The binder covers a β-sheet surface on a DUF4625 domain-containing protein from a Bacteroidota bacterium, where histidines lie beside small hydrophobic and polar residues. The binder is a nanobody (VHH), numbered sequentially along its chain rather than by an antibody scheme. All structures and binding effects described here are computed predictions, not measurements.

Target sequence: MKNTLKTLLIATLIISLSACKDDESTPEPPAVNFLFADPISEKAYGFGDTVHINGVITFDNELHGYELNIHSEHFDSTVHTVHNHEDGKTIHVHSHWVNDLTHHTDMTLTIDALTDHDGTKGTKVIHFHCHPM

Starting binder: QVQLQESGGGSVQAGGSLRLSCVASGSTSNIFVMDWYRQAPGKQRELVAGIFFDGETGYGDFVKGRFTISRDNAKNTVYLQMDSLKPEDTAVYYCAAFVKVTAETLELYWGHGTQVTVSS

Backbone model:
């Protein structure tokens, strides 16, 4: 006697397939590419550790700089900000922040790459963790 | 997985020229960009120049046309031609390689550095 586990989830997905049709022929904006070496997603940093930020942003059109932000979820505060005004199709991201936080916290790194003068942007989020010891 | 070896550093008088070389070895097929960085005593490491897999190049603002990055793919070698050197160019120069691991991630490798000294 063999028990066969049958998955019965197909019927509920029919509506989502119908929603995949494009209603308009409006072109999607070109995508910004974010390629990062540091920080590694979900990496943990101790007190006094340096959080290196190393990456490259690329775009088929010209980028107009980027804004970078590190936020602590426990303290609900921004601990590091960079405003870069470099123009180009390829921009290096090279920065650092030293963990001096006194409580365990989830950290959110946000990088906004500016694609137009009107505030249009591509956004990358990387999560990591900080410890007080 | 990638090893980088710099050479060509040394001492030169202001106004002089040097050419740095960086040879990459190991698993080099996924190198996305090779960079030169420099670090002077008491300063943070800063980007000097980079060359991407497609040949596009970039330079730090302080370069102002004085340095040129180039590549010889047959030798897995990247060069930094440094002209019109100034005392403020004195630093350890590091080669770095960003290796593409996924569509969104890089691994970063560093060389050991080569000293450049520019005397007035």
């Amino acid at each position: 006697m063999k028990n066969t586990l049958k998955t019965l989830l197909i019927a509920t997905l029919i509506i989502s397939l119908s929603a995949c049709k494009d209603d308009e022929s409006t072109p999607e904006p070109p995508a910004v590419n974010f390629l990062f070496a540091d920080p590694i997603s979900e990496k943990a940093y101790g007190f006094g550790d340096t959080v290196h930020i190393n990456g490259v942003i690329t775009f088929d059109n010209e980028l107009h700089g980027y804004e970078l932000n590190i936020h602590s979820e426990h303290f609900d505060s921004t601990v590091h900000t960079v405003h870069n005004h470099e123009d180009g199709k390829t921009i290096h991201v090279h920065s650092h922040w030293v963990n001096d936080l006194t409580h365990h916290t989830d950290m959110t790194l946000t990088i906004d790459a500016l694609t137009d003068h009107d505030g249009t942007k591509g956004t990358k989020v990387i999560h990591f963790h900080c410890h007080p010891m | 997985q990638v090893q980088l070896q710099e050479s060509g550093g040394g001492s030169v008088q202001a106004g002089g020229s040097l050419r740095l070389s960086c040879v990459a070895s190991g698993s080099t097929s996924n190198i996305f960009v090779m960079d030169w960085y420099r670090q002077a005593p008491g300063k943070q490491r800063e980007l000097v120049a980079g060359i991407f897999f497609d040949g596009e190049t970039g330079y730090g603002d302080f370069v102002k046309g004085r340095f040129t990055i180039s590549r010889d793919n047959a030798k897995n070698t990247v060069y930094l031609q440094m002209d019109s050197l100034k005392p403020e160019d004195t630093a350890v120069y590091y080669c770095a390689a960003f290796v593409k691991v996924t569509a969104e991630t890089l691994e970063l490798y560093w060389g050991h550095g080569t000293q450049v000294t520019v005397s007035s």

Initially, the binder's CDR3 loop pairs with the backbone of target Phe36, while CDR1, CDR2 and framework side chains gather around target His92 and His94. Every mutation is in the binder and is applied to the best design so far.

## Step 1: p.Gly58Asn

Binder Gly58, in CDR2, makes no stable contact with the target. The predicted binding call for p.Gly58Asn is a large gain, and the mutation is carried forward. The new amide hydrogen-bonds to target His92, which already bonds to binder Asp35. A second polar partner probably helps secure this histidine.

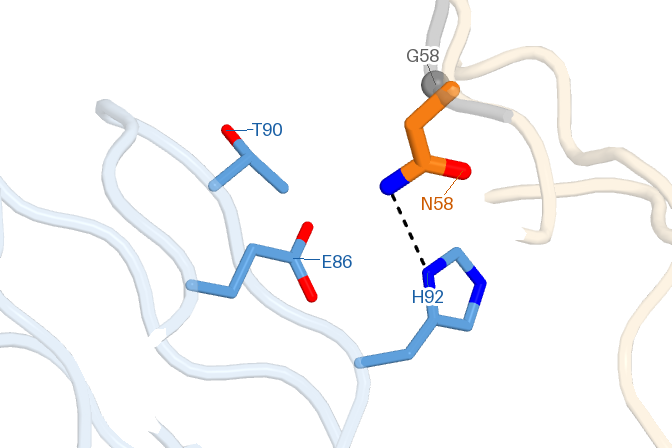
The p.Gly58Asn site, with the old residue in gray, the new one in orange, and target Glu86, Thr90 and His92 in blue. These views use one predicted model apiece and draw its polar contacts as dashes; a bond that most other predictions lack is treated as absent in the text.

## Step 2: p.Glu104Asp

In the best design so far, CDR3 residue Glu104 forms a backbone-to-backbone hydrogen bond with target Phe36. Applied to that design, p.Glu104Asp is predicted to be roughly binding-neutral and is not retained. Aspartate keeps the bond and forms a salt bridge with target Lys124, as glutamate does in the starting design. The charge pair may be too solvent-exposed to add much.

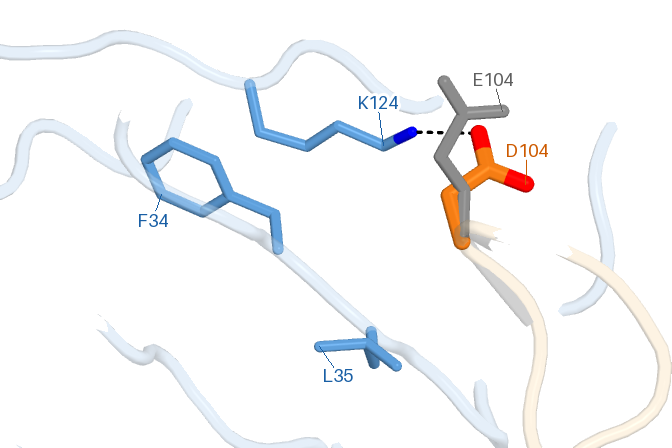
Close-up of p.Glu104Asp with target Phe34, Leu35 and Lys124.

## Step 3: p.Asp35Gln

Binder Asp35, in CDR1, packs against target His92 and hydrogen-bonds to it. After p.Asp35Gln, the binder is expected to lose affinity, so aspartate stays. The binder adopts a different pose, with Gln35 bonding to target Asp38. The longer, neutral side chain apparently cannot reproduce the original fit to the histidine.

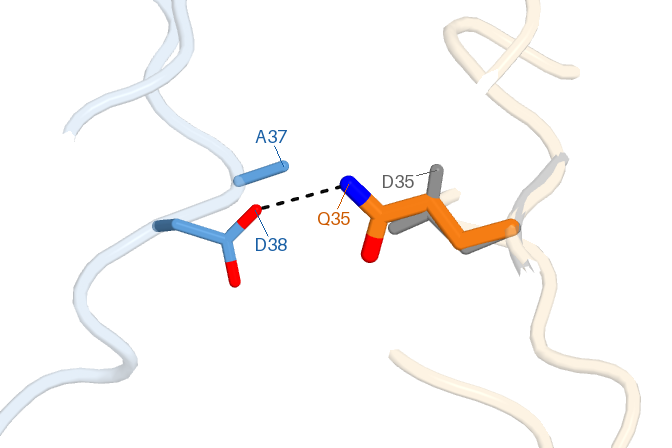
Close-up of p.Asp35Gln with target Ala37 and Asp38, the earlier binder overlaid on the variant's pose.

## Step 4: p.Phe98Trp

Binder Phe98, in CDR3, rests against target Ala37 and Asn54. The computed call for p.Phe98Trp is a loss, and it is set aside.

The indole extends those contacts to target Gly55, Val56, His92 and His94. Binder Tyr37 gains a hydrogen bond to target His94, and binder Leu106 reaches target Val56. However, binder Phe32 leaves target Val56, binder Gln44 leaves target His96, and the binder Arg45 backbone bond to target His94 disappears. With these neighbors, the larger ring may cost more in rearrangement than it gains in packing.

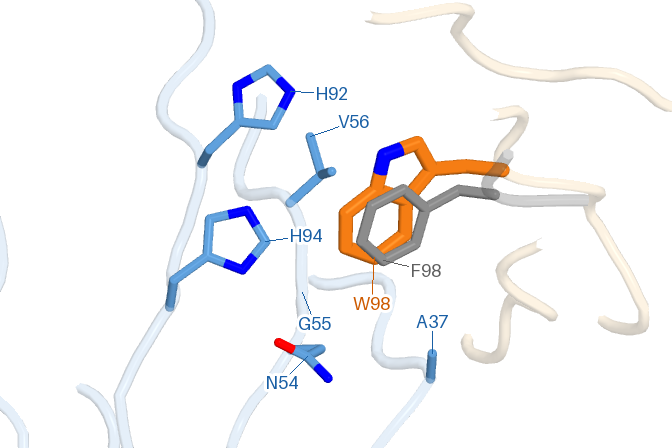
Close-up of p.Phe98Trp with target Ala37, Asn54, Gly55, Val56, His92 and His94.

## Step 5: p.Phe98Leu

Here p.Phe98Leu puts an aliphatic side chain in place of the ring that touches target Ala37 and Asn54. It is predicted to strongly disfavor binding and is discarded. No reliable pose emerges, so contacts cannot be assigned. A smaller, branched residue may cover this part of the sheet less well than a flat ring.

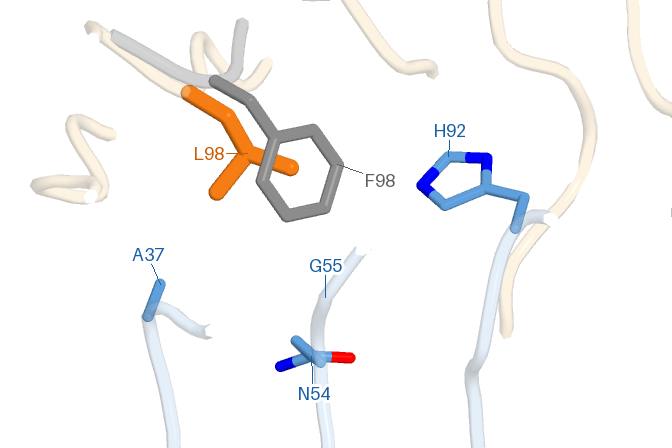
Close-up of p.Phe98Leu with target Ala37, Asn54, Gly55 and His92.

## Step 6: p.Phe52Ala

Binder Phe52, in CDR2, lies across target Val56, Thr90 and His92. After p.Phe52Ala, the modelled affinity falls below that of the best design so far, which stands.

Alanine has no lasting target contact. Binder Phe32 shifts from target Val56 to Thr58, while binder Val33 and Glu56 pick up target Val56 and Lys89, respectively. Binder Phe98 loses target Ala37, and the binder Arg45 backbone bond is lost too. The new contacts probably fail to make up for the missing hydrophobic cover.

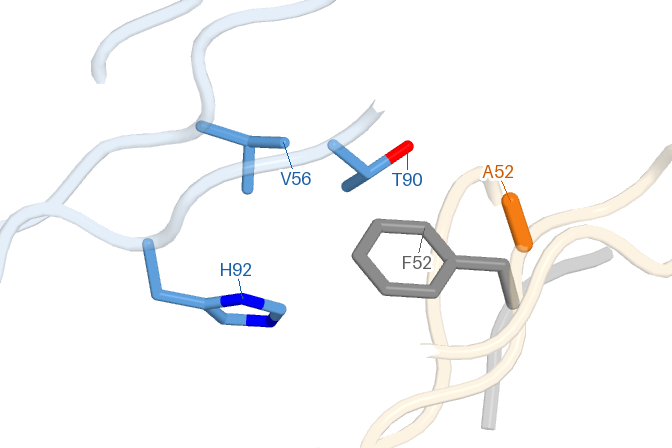
Close-up of p.Phe52Ala with target Val56, Thr90 and His92.

## Step 7: p.Val33Glu + p.Glu104Asp + p.Leu108Ile

Binder Val33, in CDR1, grazes target Val56 and His92. In CDR3, Glu104 pairs with the target Phe36 backbone and Leu108 contacts target Asn54. The predicted call for the combination is a large loss, and it is not kept.

Glu33 finds no consistent partner, and the binder moves to another site. Binder Asp104 touches target Val79 and pairs with the Thr81 backbone, while binder Ile108 touches target Val82 and Asn84 and pairs with His83 and His85. Since p.Glu104Asp is neutral alone, the new charge at 33 or the β-branching at 108 is a likelier cause, though neither is isolated.

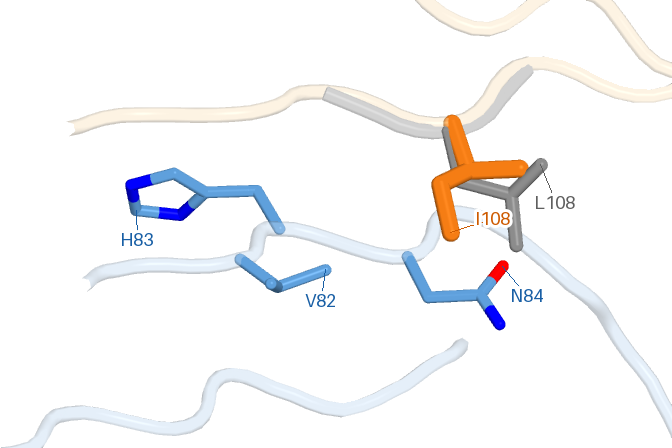
Close-up of p.Leu108Ile with target Val82, His83 and Asn84, the earlier binder overlaid on the variant's pose.

## Step 8: p.Asp35Phe + p.Leu106Lys + p.Leu108Tyr

Binder Asp35 bonds to target His92, and binder Leu108 touches target Asn54. Binder Leu106, in CDR3, sits against target Leu35, Phe36 and Ala37 and pairs with the Phe36 backbone. Together, the mutations are computed to strongly disfavor binding and are dropped. The complex cannot be placed with confidence. Removing a hydrogen-bonding group, charging a hydrophobic contact and adding bulk could each contribute.

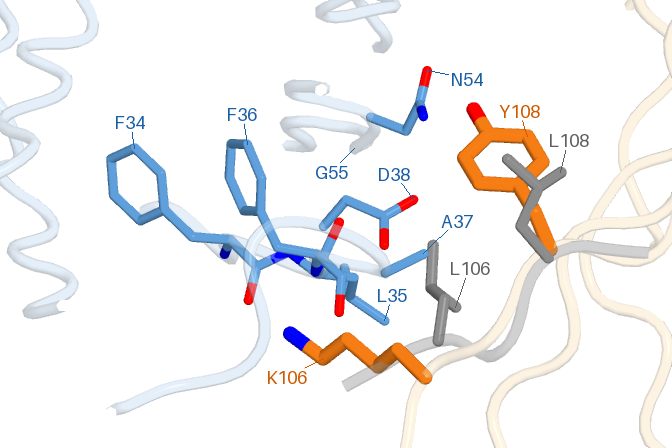
Close-up of p.Leu106Lys + p.Leu108Tyr with target Phe34 through Asp38, Asn54 and Gly55, the variant overlaid on the earlier pose.

## Step 9: p.Asp35Glu

The mutation p.Asp35Glu lengthens the binder's partner for target His92 by one methylene while preserving its charge. After this change, the binder is expected to show a large loss in affinity, and aspartate remains. No dependable pose is found. Taken with the glutamine result, this suggests that charge alone is insufficient and that side-chain length matters.

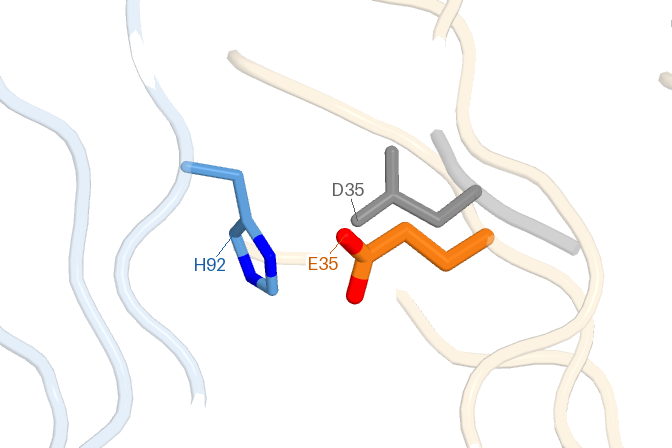
Close-up of p.Asp35Glu with target His92.

## Step 10: p.Leu106Tyr

Binder Leu106 combines backbone pairing to target Phe36 with side-chain packing along target Leu35 to Ala37. The modelled call for p.Leu106Tyr is a large loss, so leucine stays. The variant yields no well-defined binding mode. A bulky phenol may not fit where the two backbones must approach closely.

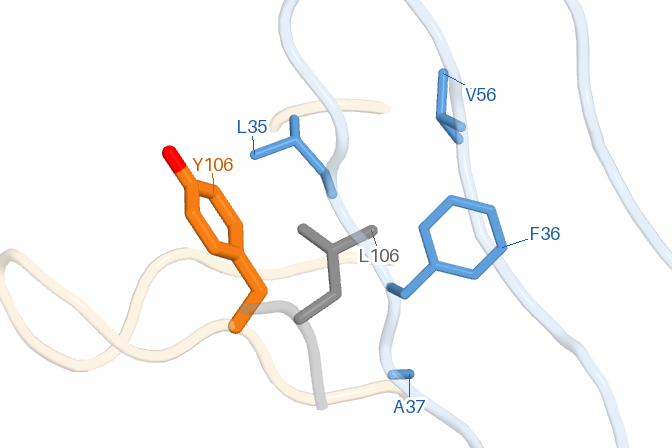
Close-up of p.Leu106Tyr with target Leu35, Phe36, Ala37 and Val56.

## Step 11: p.Phe32Leu + p.Asn58Thr + p.Thr105Asn

Binder Phe32, in CDR1, contacts target Leu35 and Val56. Binder Asn58 bonds to target His92, and CDR3 residue Thr105 only brushes target Phe36. This set is predicted to strongly disfavor binding and is not adopted.

Binder Leu32 keeps target Val56 but loses Leu35, binder Thr58 bonds to target Glu86 instead of His92, and binder Asn105 remains marginal. Binder Leu106 gains target Val56, while binder Phe98 loses target Ala37. The changes at 32 and 58 are plausible causes, but their effects cannot be separated.

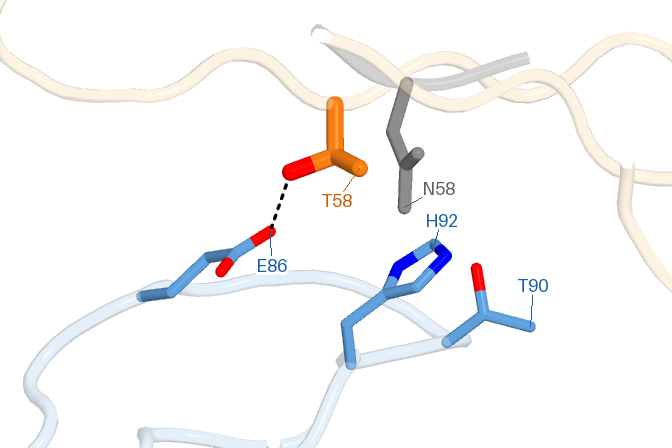
Close-up of p.Asn58Thr with target Glu86, Thr90 and His92.

## Step 12: p.Phe32Leu + p.Phe98Trp + p.Thr105Asn

These mutations replace the binder's Phe32 (on target Leu35 and Val56), Phe98 (on target Ala37 and Asn54) and Thr105 (skimming target Phe36). Afterward, the expected affinity is far below that of the best design so far, which is unchanged. No trustworthy pose is available to explain the loss. Both this step and the previous one include p.Phe32Leu + p.Thr105Asn, which casts suspicion on that pair without implicating either member alone.

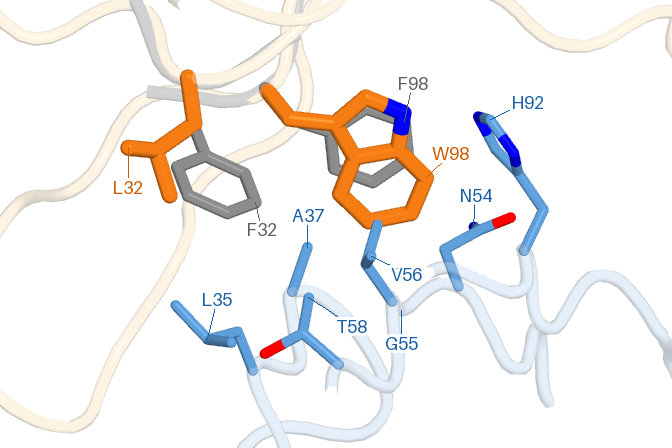
Close-up of p.Phe98Trp + p.Phe32Leu with target Leu35, Ala37, Val56, Thr58 and His92, the variant overlaid on the earlier pose.

## Step 13: p.Phe52Leu + p.Phe98Trp + p.Glu104Asp

Binder Phe52 covers target Val56, Thr90 and His92, binder Phe98 meets target Ala37 and Asn54, and binder Glu104 pairs with target Phe36. The predicted call for the combination is a gain, and all three mutations are carried forward.

Binder Leu52 touches only target Thr90, while binder Trp98 spreads onto target Gly55, Val56, His92 and His94. Binder Asp104 keeps its backbone bond and forms a salt bridge with target Lys124. The surrounding contacts shift as in step 4, and binder Phe32 also gains target Thr58. Because Phe52 and Trp98 both reach target Val56 and His92, the smaller leucine may make room for the indole. This remains an inference, as p.Phe52Leu is not tested alone and Asp104 may contribute.

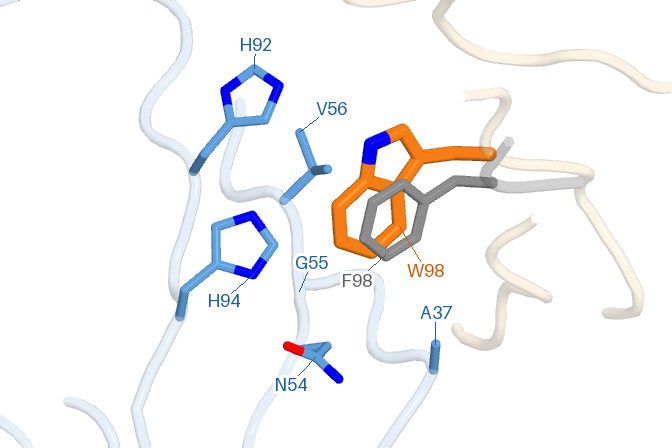
Close-up of p.Phe98Trp with target Ala37, Asn54, Gly55, Val56, His92 and His94.

## Step 14: p.Asp35Asn + p.Asn58Gly + p.Leu108Ile

In the updated design, binder Asp35 still bonds to target His92, binder Asn58 now rests against target Thr90, and binder Leu108 touches target Asn54. Applied here, the combination is computed to strongly disfavor binding and is discarded. The pose is too uncertain to interpret. The set neutralizes Asp35, reverses step 1 and adds β-branching to CDR3, any of which could be responsible.

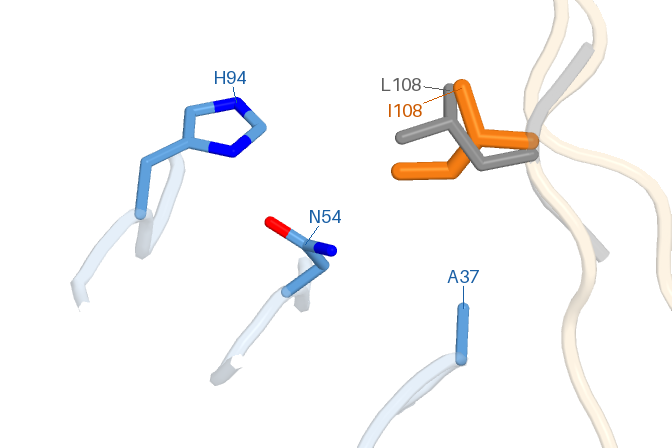
Close-up of p.Leu108Ile with target Ala37, Asn54 and His94, the variant overlaid on the earlier pose.

## Step 15: p.Asp35Gln

The binder's hydrogen-bonding partner for target His92 is again replaced by glutamine, now alongside Leu52, Trp98 and Asp104. After p.Asp35Gln, the binder is predicted to show a large loss in affinity, and aspartate is retained. The pose changes, leaving Gln35 in only glancing contact with target Leu35. The repacked interface appears still to depend on the short carboxylate.

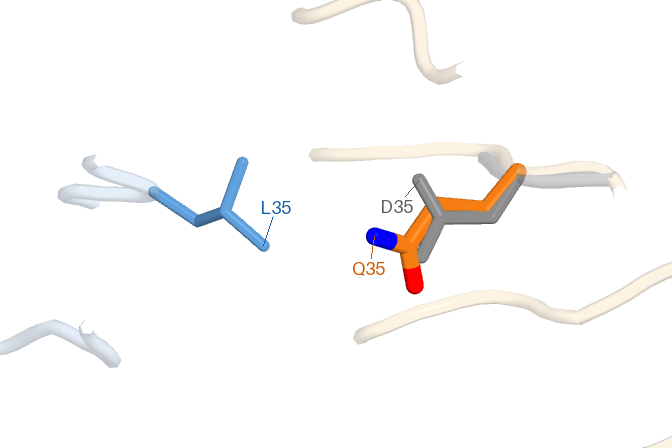
Close-up of p.Asp35Gln with target Leu35, the earlier binder overlaid on the variant's pose.

## Final design and target preferences

The best design overall comes from step 13 and carries p.Phe52Leu + p.Gly58Asn + p.Phe98Trp + p.Glu104Asp. Its interface is confidently modelled, and its predicted binding is far better than that of the starting design.

Final binder: QVQLQESGGGSVQAGGSLRLSCVASGSTSNIFVMDWYRQAPGKQRELVAGILFDGETNYGDFVKGRFTISRDNAKNTVYLQMDSLKPEDTAVYYCAAWVKVTADTLELYWGHGTQVTVSS

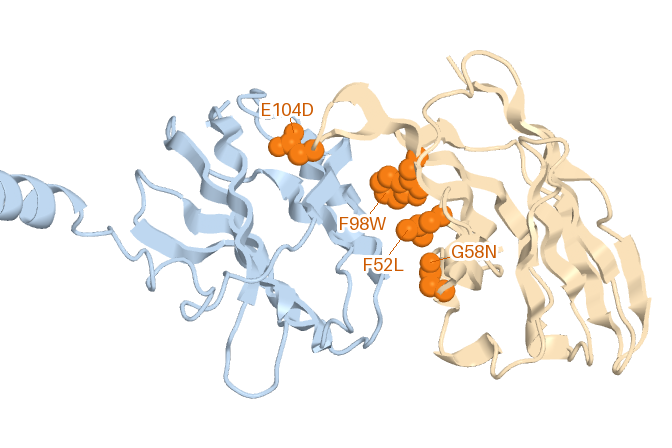
The whole final complex, with the target in pale blue, the binder in pale orange and side chains that differ from the start as orange spheres.

At target His92, the predictions favor a short acidic side chain, binder Asp35, with framework Leu47 alongside and Tyr37 bonding to target His94. They favor asparagine over glycine at binder position 58, where it contacts target His92 or Thr90 depending on its neighbors. The patch around target Ala37, Asn54 and Val56 suits an aromatic residue at binder position 98, with tryptophan favored only in the company of Leu52 and Asp104.

Along target Leu35 to Ala37, the predictions favor backbone pairing through binder positions 104 and 106, with leucine at 106 and either acidic residue at 104. Binder Phe32 and Leu108 are worth keeping, although they are changed only in combinations. The substitutions to avoid are longer side chains at binder position 35, alanine at 52, leucine at 98 and tyrosine at 106, along with added bulk at 98 when its neighbors are left unchanged.